Researcher: The target is a DUF2949 domain-containing protein from Cyanophyceae: MTTQARLIEYLEQDMGLSKHAIAMAVRQAGALPNLLPIALWQYGLITADQLNQILDWLEALQPSQSLI

The starting binder is an antibody Fv, numbered sequentially along each chain: VH: EVKLLESGGGLVKPGGSLKLSCTASGILFQFREYSWVRQIPEKRLEWVASIDVEGNAYYPDSVAGRFTISRDNVRNILYLQMSSLRSEDTALYYCARGRLGAYWGQGTLVTVSS VL: DIVMTQAAFSNPVTLGTSASISCRSTKSLLLSNGTNSLYWYLQKPGQSPQLLIYQGTNRASGVPNRFSSSGSGTDFTLRISRVEAEDVGVYYCAQKLGSSWTFGGGTKLEIK

This is the structural model for those sequences.
């Protein structure tokens, strides 16, 4: 399952966004998962707190990075 | 890849001022919240400031009125302006990214001593 | 204000056995959505803190499933099964209700 598919599922199921709002944001964001929540926020479909929650969730899915 | 690097620590006298910087690499700096957390040597962690994506700043009572967090979204730099420094402000100061605190820098040491 | 309490030392453990680290909050961390605003961090010697558990029971990416957190409200436990040498360090619990953080005093994991 792609990261964007996981994100869409999270937005729908955990954040309660409508399929319509998600589809509109996908048309603007394209295939890049980080751009989808930003598009939602720029269009006023989510709050800044929700944006931060979504971005935190995406970062929690990323493999940990090391300075070494 | 997100990397955070603190700088600007050093030795300062009580009552003095110091400005810390945290340079962030990676993307989305302007869309993330950031925090400063300090660690007294071999002791507990203590949160000292946060700034959200809208620029609102938050502080505990221990530093309110003395510390100011700010950000430069063009250069991707987080700042902590510290004034009226006290010996109890001596600590290793970390910057951290996100509400979860998933990314931390290596810390910069501030020593407040006569 | 919320106080997070941890014992300073765990009972020493043998490699390959389980360890438990307790954390207590003076105020319930349970949110209306059923999750707890509870976080666990590991600070290995000479390193900065790293996130282990967020929002109650969720493991951060790259954290092995031998780490788990349980509890709700005011009493929480981090369990580490099959302890390895790389698990040595200080474990901090933390709360983040609203805009503030409060950290526990840390529990040092000792391996005999």
């Amino acid at each position: 399952m792609t990261t964007q598919a996981r994100l869409i599922e999270y937005l729908e199921q955990d954040m309660g966004l409508s399929k319509h709002a998600i589809a509109m944001a996908v048309r603007q964001a394209g295939a890049l998962p980080n751009l989808l929540p930003i598009a939602l926020w720029q269009y006023g479909l989510i709050t800044a707190d929700q944006l931060n929650q979504i971005l935190d969730w995406l970062e929690a899915l990323q493999p940990s990075q090391s300075l070494i | 890849e997100v990397k955070l690097l603190e700088s600007g620590g050093g030795l300062v006298k009580p009552g003095g001022s110091l400005k810390l910087s945290c340079t962030a690499s990676g993307i989305l700096f302007q869309f993330r919240e950031y925090s400063w957390v300090r660690q007294i040597p071999e002791k507990r962690l203590e949160w000292v400031a946060s700034i959200d994506v809208e620029g609102n700043a938050y502080y505990p009572d221990s530093v309110a009125g003395r510390f100011t967090i700010s950000r430069d979204n063009v250069r991707n730099i987080l700042y902590l302006q510290m004034s009226s420094l006290r010996s109890e402000d001596t600590a290793l100061y970390y910057c951290a990214r996100g509400r979860l605190g998933a990314y931390w820098g290596q810390g910069t040491l501030v020593t407040v001593s006569s | 204000d919320i106080v997070m309490t941890q014992a300073a030392f765990s009972n020493p453990v043998t490699l390959g056995t389980s360890a438990s680290i307790s954390c207590r909050s003076t105020k319930s961390l349970l949110l209306s959505n059923g999750t707890n605003s509870l976080y666990w961090y590991l600070q290995k010697p000479g390193q900065s803190p790293q996130l282990l558990i967020y929002q109650g029971t969720n493991r951060a990416s790259g954290v092995p499933n031998r780490f788990s957190s349980s509890g709700s409200g005011t009493d929480f436990t981090l369990r580490i099964s099959r302890v390895e040498a790389e698990d040595v360090g200080v474990y901090y619990c933390a709360q983040k209700l609203g805009s503030s953080w409060t950290f526990g005093g840390g529990t040092k994991l000792e391996i005999k």

How does it sit?

Modeller: All structures and binding outcomes here are computed, not measured. It lies mainly against the target's helices. Heavy-chain Phe31 packs on the target's Ile38 and Trp41, while heavy-chain Arg32 forms salt bridges with Asp56 and Glu59, and Arg97 with Glu59. The light chain meets the target around Ala60 to Gln62.

Researcher: What does light-chain Y54E, in the framework, do?

Modeller: It ranks lower than the start. Tyr54 packs on the target's Ala60, whereas the variant has no reliable pose. A carboxylate may suit this nonpolar spot poorly.

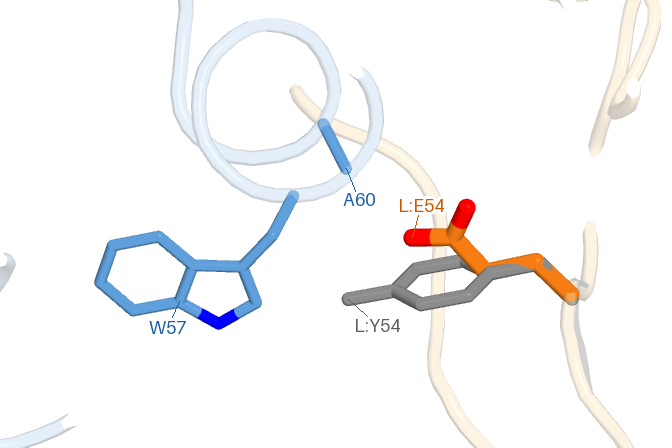
Light-chain Y54E, laid onto the earlier pose near the target's Trp57 and Ala60, with the old side chain gray, the new orange and target residues blue. Throughout, dashed lines are the polar contacts of just the one model drawn; the text goes by what most predictions agree on, which may be fewer bonds.

Researcher: And heavy-chain L100Y/A102I, in CDR-H3?

Modeller: This ranks higher and becomes the best design so far. Tyr100 keeps leucine's contact with the target's Asp56 and adds Ala60. Ile102 reaches Asp56 and Glu59, where alanine made no steady contact, though heavy-chain Tyr103 leaves Glu59. The larger side chains probably cover the helix better, but their shares can't be separated.

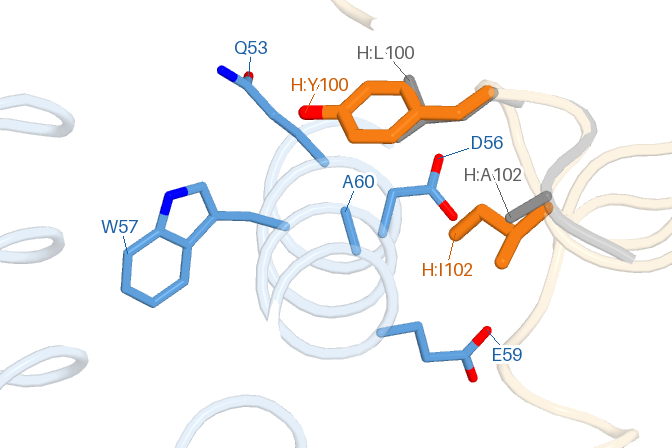
Heavy-chain L100Y/A102I beside the target's Asp56, Glu59 and Ala60.

Researcher: How does heavy-chain R32K/R97L fare?

Modeller: It is far less likely to bind, by the model. The arginines pair with the target's Asp56 and Glu59, and no dependable pose emerges without them. Leucine has no charge and lysine offers fewer hydrogen bonds, so either could be responsible.

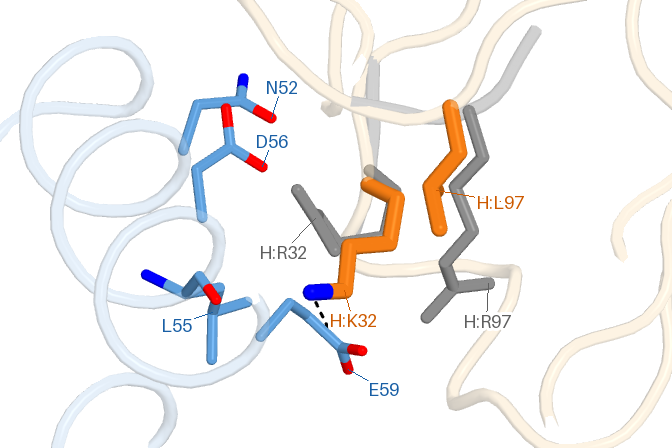
Heavy-chain R32K/R97L with the target's Asn52, Asp56 and Glu59.

Researcher: What about heavy-chain L28F/Y34F/Y100L/I102R?

Modeller: It ranks far lower, and its placement is uncertain. Beforehand, Leu28 touches the target's Asn34, Tyr34 has no steady contact, and Tyr100 and Ile102 cover the stretch from Asp56 to Ala60. Disturbing that cover is one possible cause.

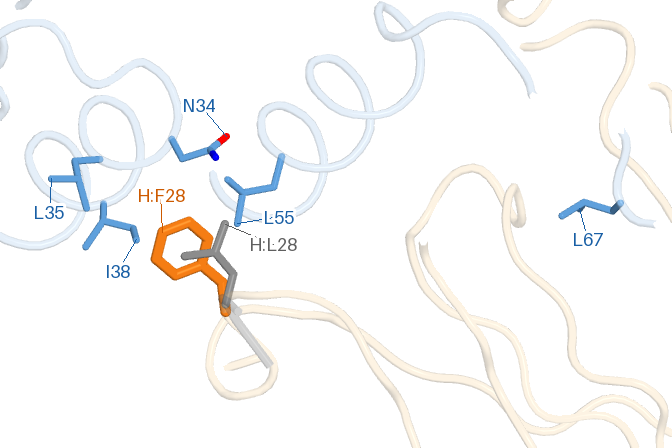
Heavy-chain L28F near the target's Asn34, Leu35 and Ile38.

Researcher: Light-chain W101R, in CDR-L3?

Modeller: The mutation is computed to be favorable and carries forward. Neither residue steadily touches the target. Elsewhere, heavy-chain Ile102 trades the target's Asp56 for Ala60, heavy-chain Val53 leaves Ala48, and light-chain Ser61 gains a hydrogen bond to Gln62's backbone. These shifts don't clearly explain the gain.

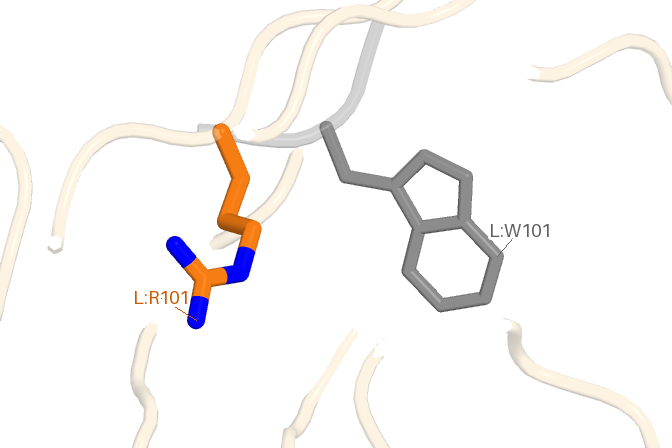
Light-chain W101R, with no target residue close enough to draw.

Researcher: What happens with heavy-chain R99N?

Modeller: It ranks higher and is now the best design so far. Arginine's salt bridge to the target's Asp49 becomes a hydrogen bond. Asparagine also packs on Asn52 and Gln53 and keeps the backbone hydrogen bond to Asp56. The pose shifts, perhaps because a shorter side chain lets the loop settle against the helix.

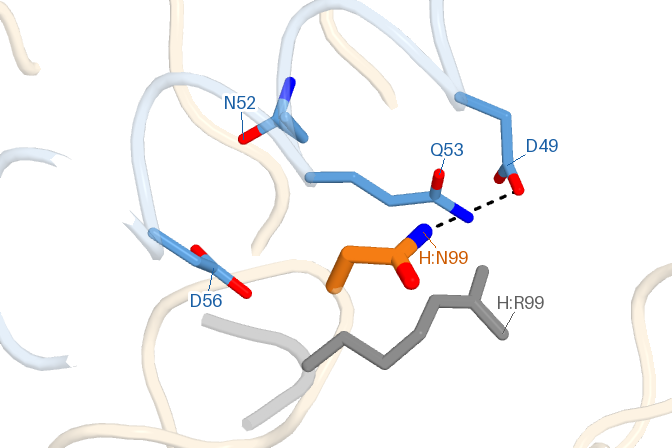
Heavy-chain R99N among the target's Asp49, Asn52, Gln53 and Asp56.

Researcher: And heavy-chain F31W/G98H?

Modeller: The pair is computed to be strongly unfavorable. Phe31 rests on the target's Ile38 and Trp41, and Gly98 grazes Asn52 and Asp56. Both replacements are bulkier, so crowding could explain why the variant finds no convincing pose.

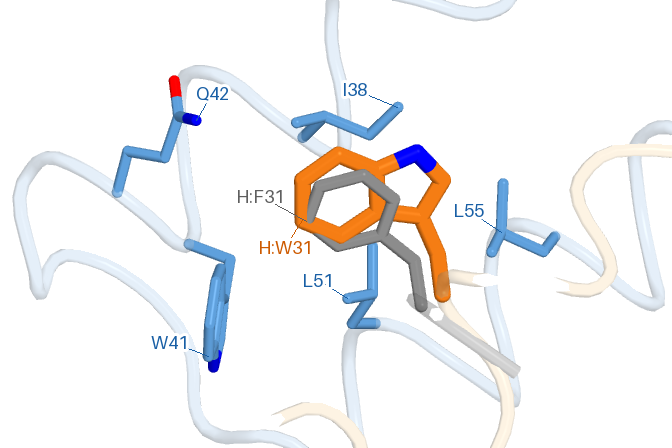
Heavy-chain F31W beside the target's Ile38, Trp41 and Leu55.

Researcher: How about heavy-chain G98N/I102L?

Modeller: This ranks far lower, with no trustworthy pose. Ile102 fits against the target's Asp56 and Glu59 to Leu61, and leucine branches differently. Position 98 may also lack room for a side chain, though neither mutation is tested alone.

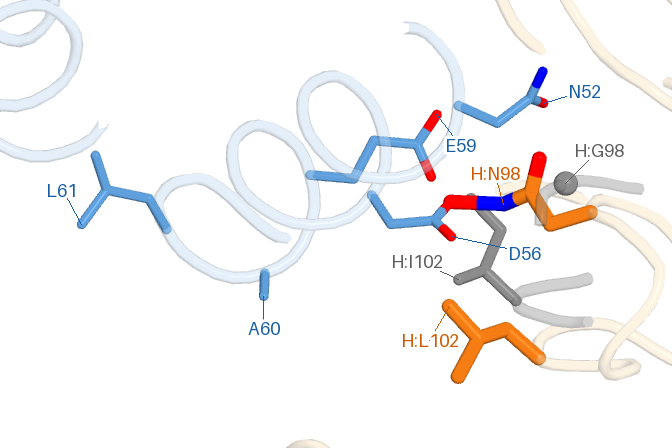
Heavy-chain G98N/I102L near the target's Asn52, Asp56 and Glu59.

Researcher: What does heavy-chain L28F/N99H/Y100L/G101L do?

Modeller: It is less likely to bind, by the model. Phe28 adds the target's Leu35 and Ile38, but His99 lacks the hydrogen bond to Asp49, Leu100 gives up Gln53 and Leu61, and Leu101 makes no steady contact. Light-chain Lys96 also loses a salt bridge to Asp49. The losses apparently outweigh the added packing.

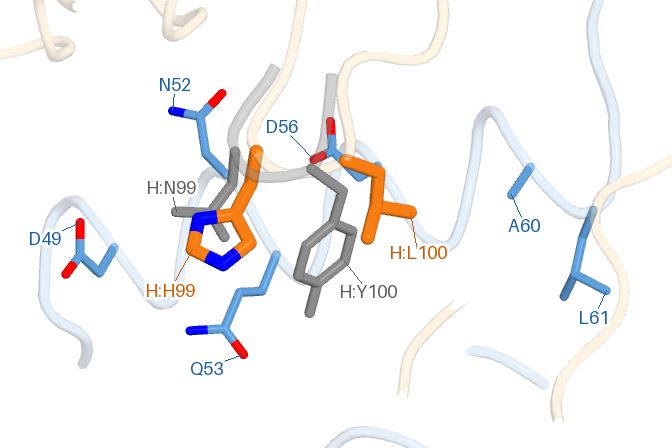
Heavy-chain N99H/Y100L with the target's Asp49, Gln53 and Asp56.

Researcher: And heavy-chain F31K alone?

Modeller: It ranks far lower. Lysine still touches the target's Trp41 but loses Ile38, and heavy-chain Asn99 no longer bonds to Asp49. This single mutation suggests that the hydrophobic patch prefers a nonpolar ring to a flexible, charged chain.

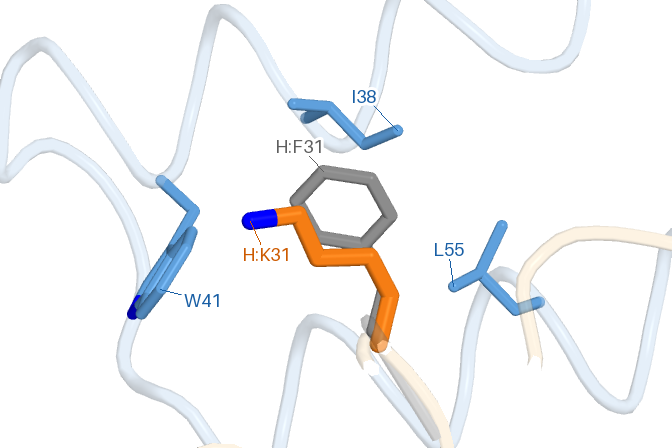
Heavy-chain F31K against the target's Ile38, Trp41 and Leu55.

Researcher: Heavy-chain Y103H with light-chain Q55N?

Modeller: The ranking is about the same, so neither is kept. Tyr103 hydrogen-bonds to the backbone of the target's Glu59 and touches Ala60, while histidine bonds to and packs on Glu59, plausibly an even trade. Light-chain Asn55 loses only a faint contact with the target's Gln53.

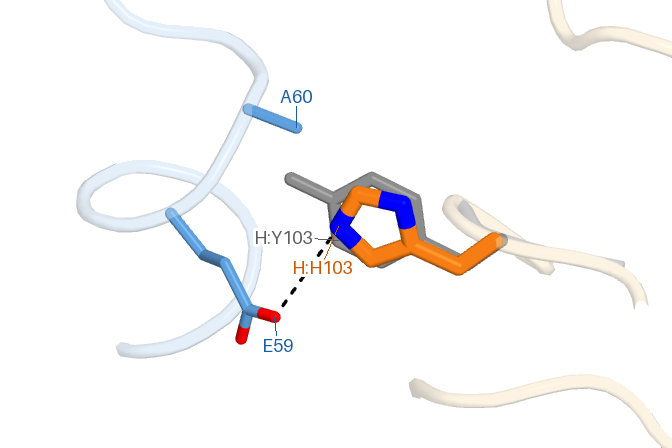
Heavy-chain Y103H beside the target's Glu59 and Ala60.

Researcher: What about heavy-chain E33P/N99K/I102R with light-chain S99W?

Modeller: Binding is far less likely, by the model, and the pose is unresolved. Proline lacks the backbone NH that Glu33 may use to bond to the target's Asn52. Long cations also replace Asn99 and Ile102, both settled against the helix, while light-chain Ser99 has no steady contact to lose. No single cause stands out.

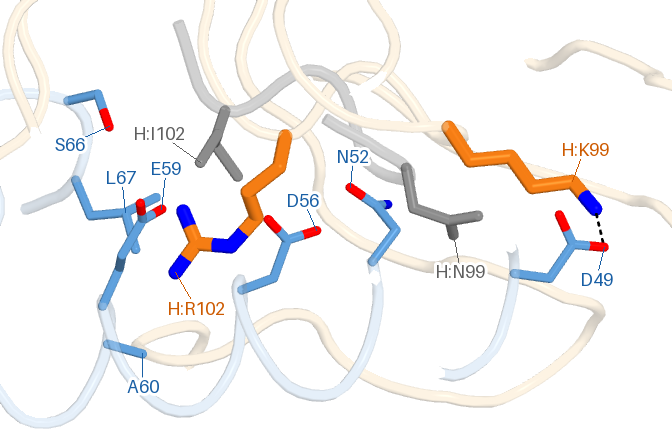
Heavy-chain N99K/I102R near the target's Asp49, Asp56 and Glu59.

Researcher: And heavy-chain F31S/E54L/Y100A/Y103H?

Modeller: This is computed to be very unfavorable. Ser31 only brushes the hydrophobic patch, Ala100 has no steady contact, and Leu54 keeps the target's Trp41 but loses Ala48. His103 bonds to Glu59. Removing the rings at 31 and 100 probably costs most.

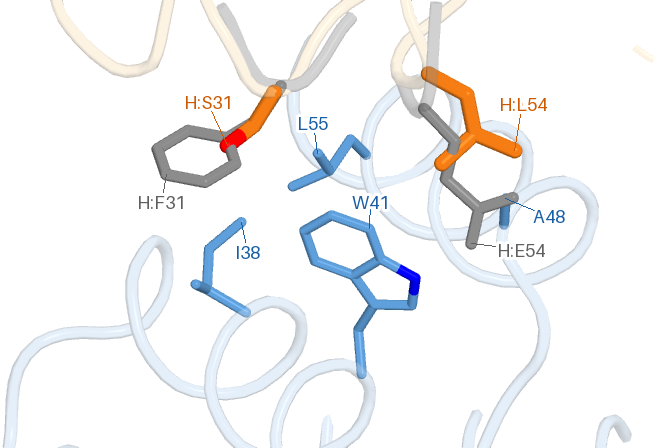
Heavy-chain F31S/E54L near the target's Ile38, Trp41 and Ala48.

Researcher: How does heavy-chain I27Q/E33K/N99T with light-chain Y54V fare?

Modeller: It ranks higher, and all these mutations enter the best design so far. Lys33 keeps its hold on the target's Asn52 while removing a negative charge near Asp49. Thr99 hydrogen-bonds to Asn52 and Asp56 instead of Asp49. Gln27, like isoleucine, hardly touches the target, and light-chain Val54 packs on Leu61 as tyrosine does. Less repulsion and new hydrogen bonds may both help, but no mutation is isolated.

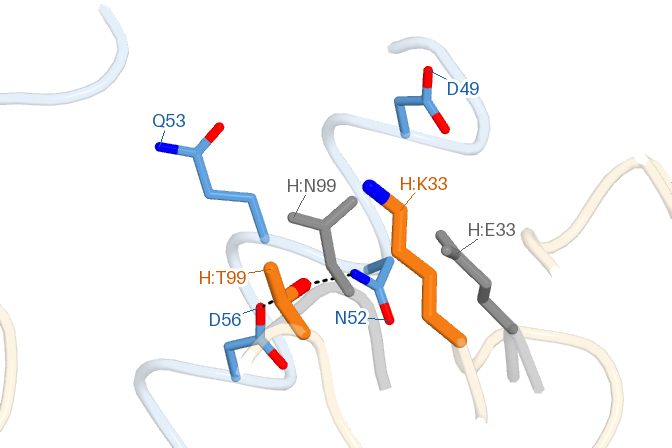
Heavy-chain E33K/N99T among the target's Asp49, Asn52 and Asp56.

Researcher: Heavy-chain L28Y with light-chain A60L?

Modeller: That variant ranks lower. Tyr28 keeps the target's Leu55 and adds Asn34 and Ile38, and light-chain Leu60 packs on the target's Ala60 and Leu61, which alanine only skims. Heavy-chain Tyr100 loses the target's Ala60, but the contacts otherwise leave the drop unexplained.

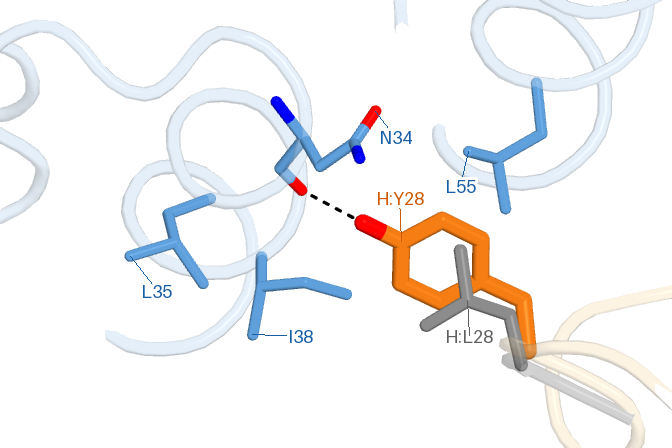
Heavy-chain L28Y near the target's Asn34, Ile38 and Leu55.

Researcher: And light-chain T35S, in CDR-L1?

Modeller: It is computed to be roughly neutral and isn't kept. Neither side chain makes steady contact with the target.

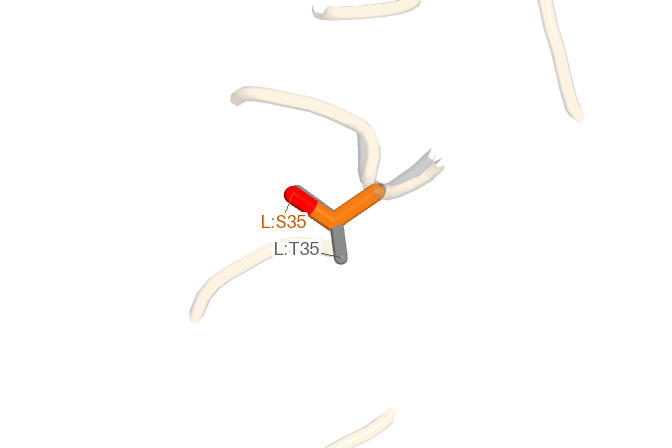
Light-chain T35S, with no target residue near enough to show.

Researcher: Which design is best overall?

Modeller: The one carrying heavy-chain I27Q/E33K/R99T/L100Y/A102I and light-chain Y54V/W101R. It ranks far higher than the start, with a confidently predicted interface: VH: EVKLLESGGGLVKPGGSLKLSCTASGQLFQFRKYSWVRQIPEKRLEWVASIDVEGNAYYPDSVAGRFTISRDNVRNILYLQMSSLRSEDTALYYCARGTYGIYWGQGTLVTVSS VL: DIVMTQAAFSNPVTLGTSASISCRSTKSLLLSNGTNSLYWYLQKPGQSPQLLIVQGTNRASGVPNRFSSSGSGTDFTLRISRVEAEDVGVYYCAQKLGSSRTFGGGTKLEIK

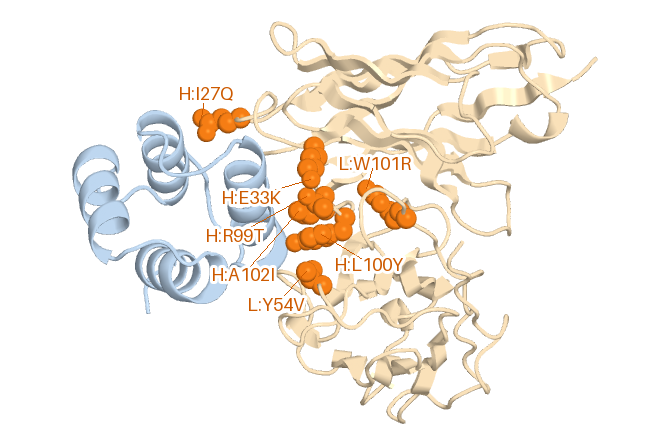
The final complex, with the target pale blue, the binder pale orange and side chains that differ from the start as orange spheres.

Researcher: What does this target want from a binder?

Modeller: The predictions favor heavy-chain Phe31 on the hydrophobic patch around the target's Trp41, and heavy-chain Arg32 and Arg97 facing the acidic Asp56 and Glu59. In CDR-H3 they favor a small polar residue at 99 bonding near the target's Asn52 and Asp56, with Tyr100 and Ile102 covering the helix through Ala60. Less certainly, they prefer lysine to glutamate at heavy-chain 33, and light-chain Ser61 consistently offers backbone bonding near the target's Gln62.

They argue against lysine at heavy-chain 31 and glutamate at light-chain 54, where tyrosine or valine can pack. Replacing heavy-chain Gly98, putting arginine at heavy-chain 102 and enlarging heavy-chain Leu28 also look risky, though each appears only alongside other mutations.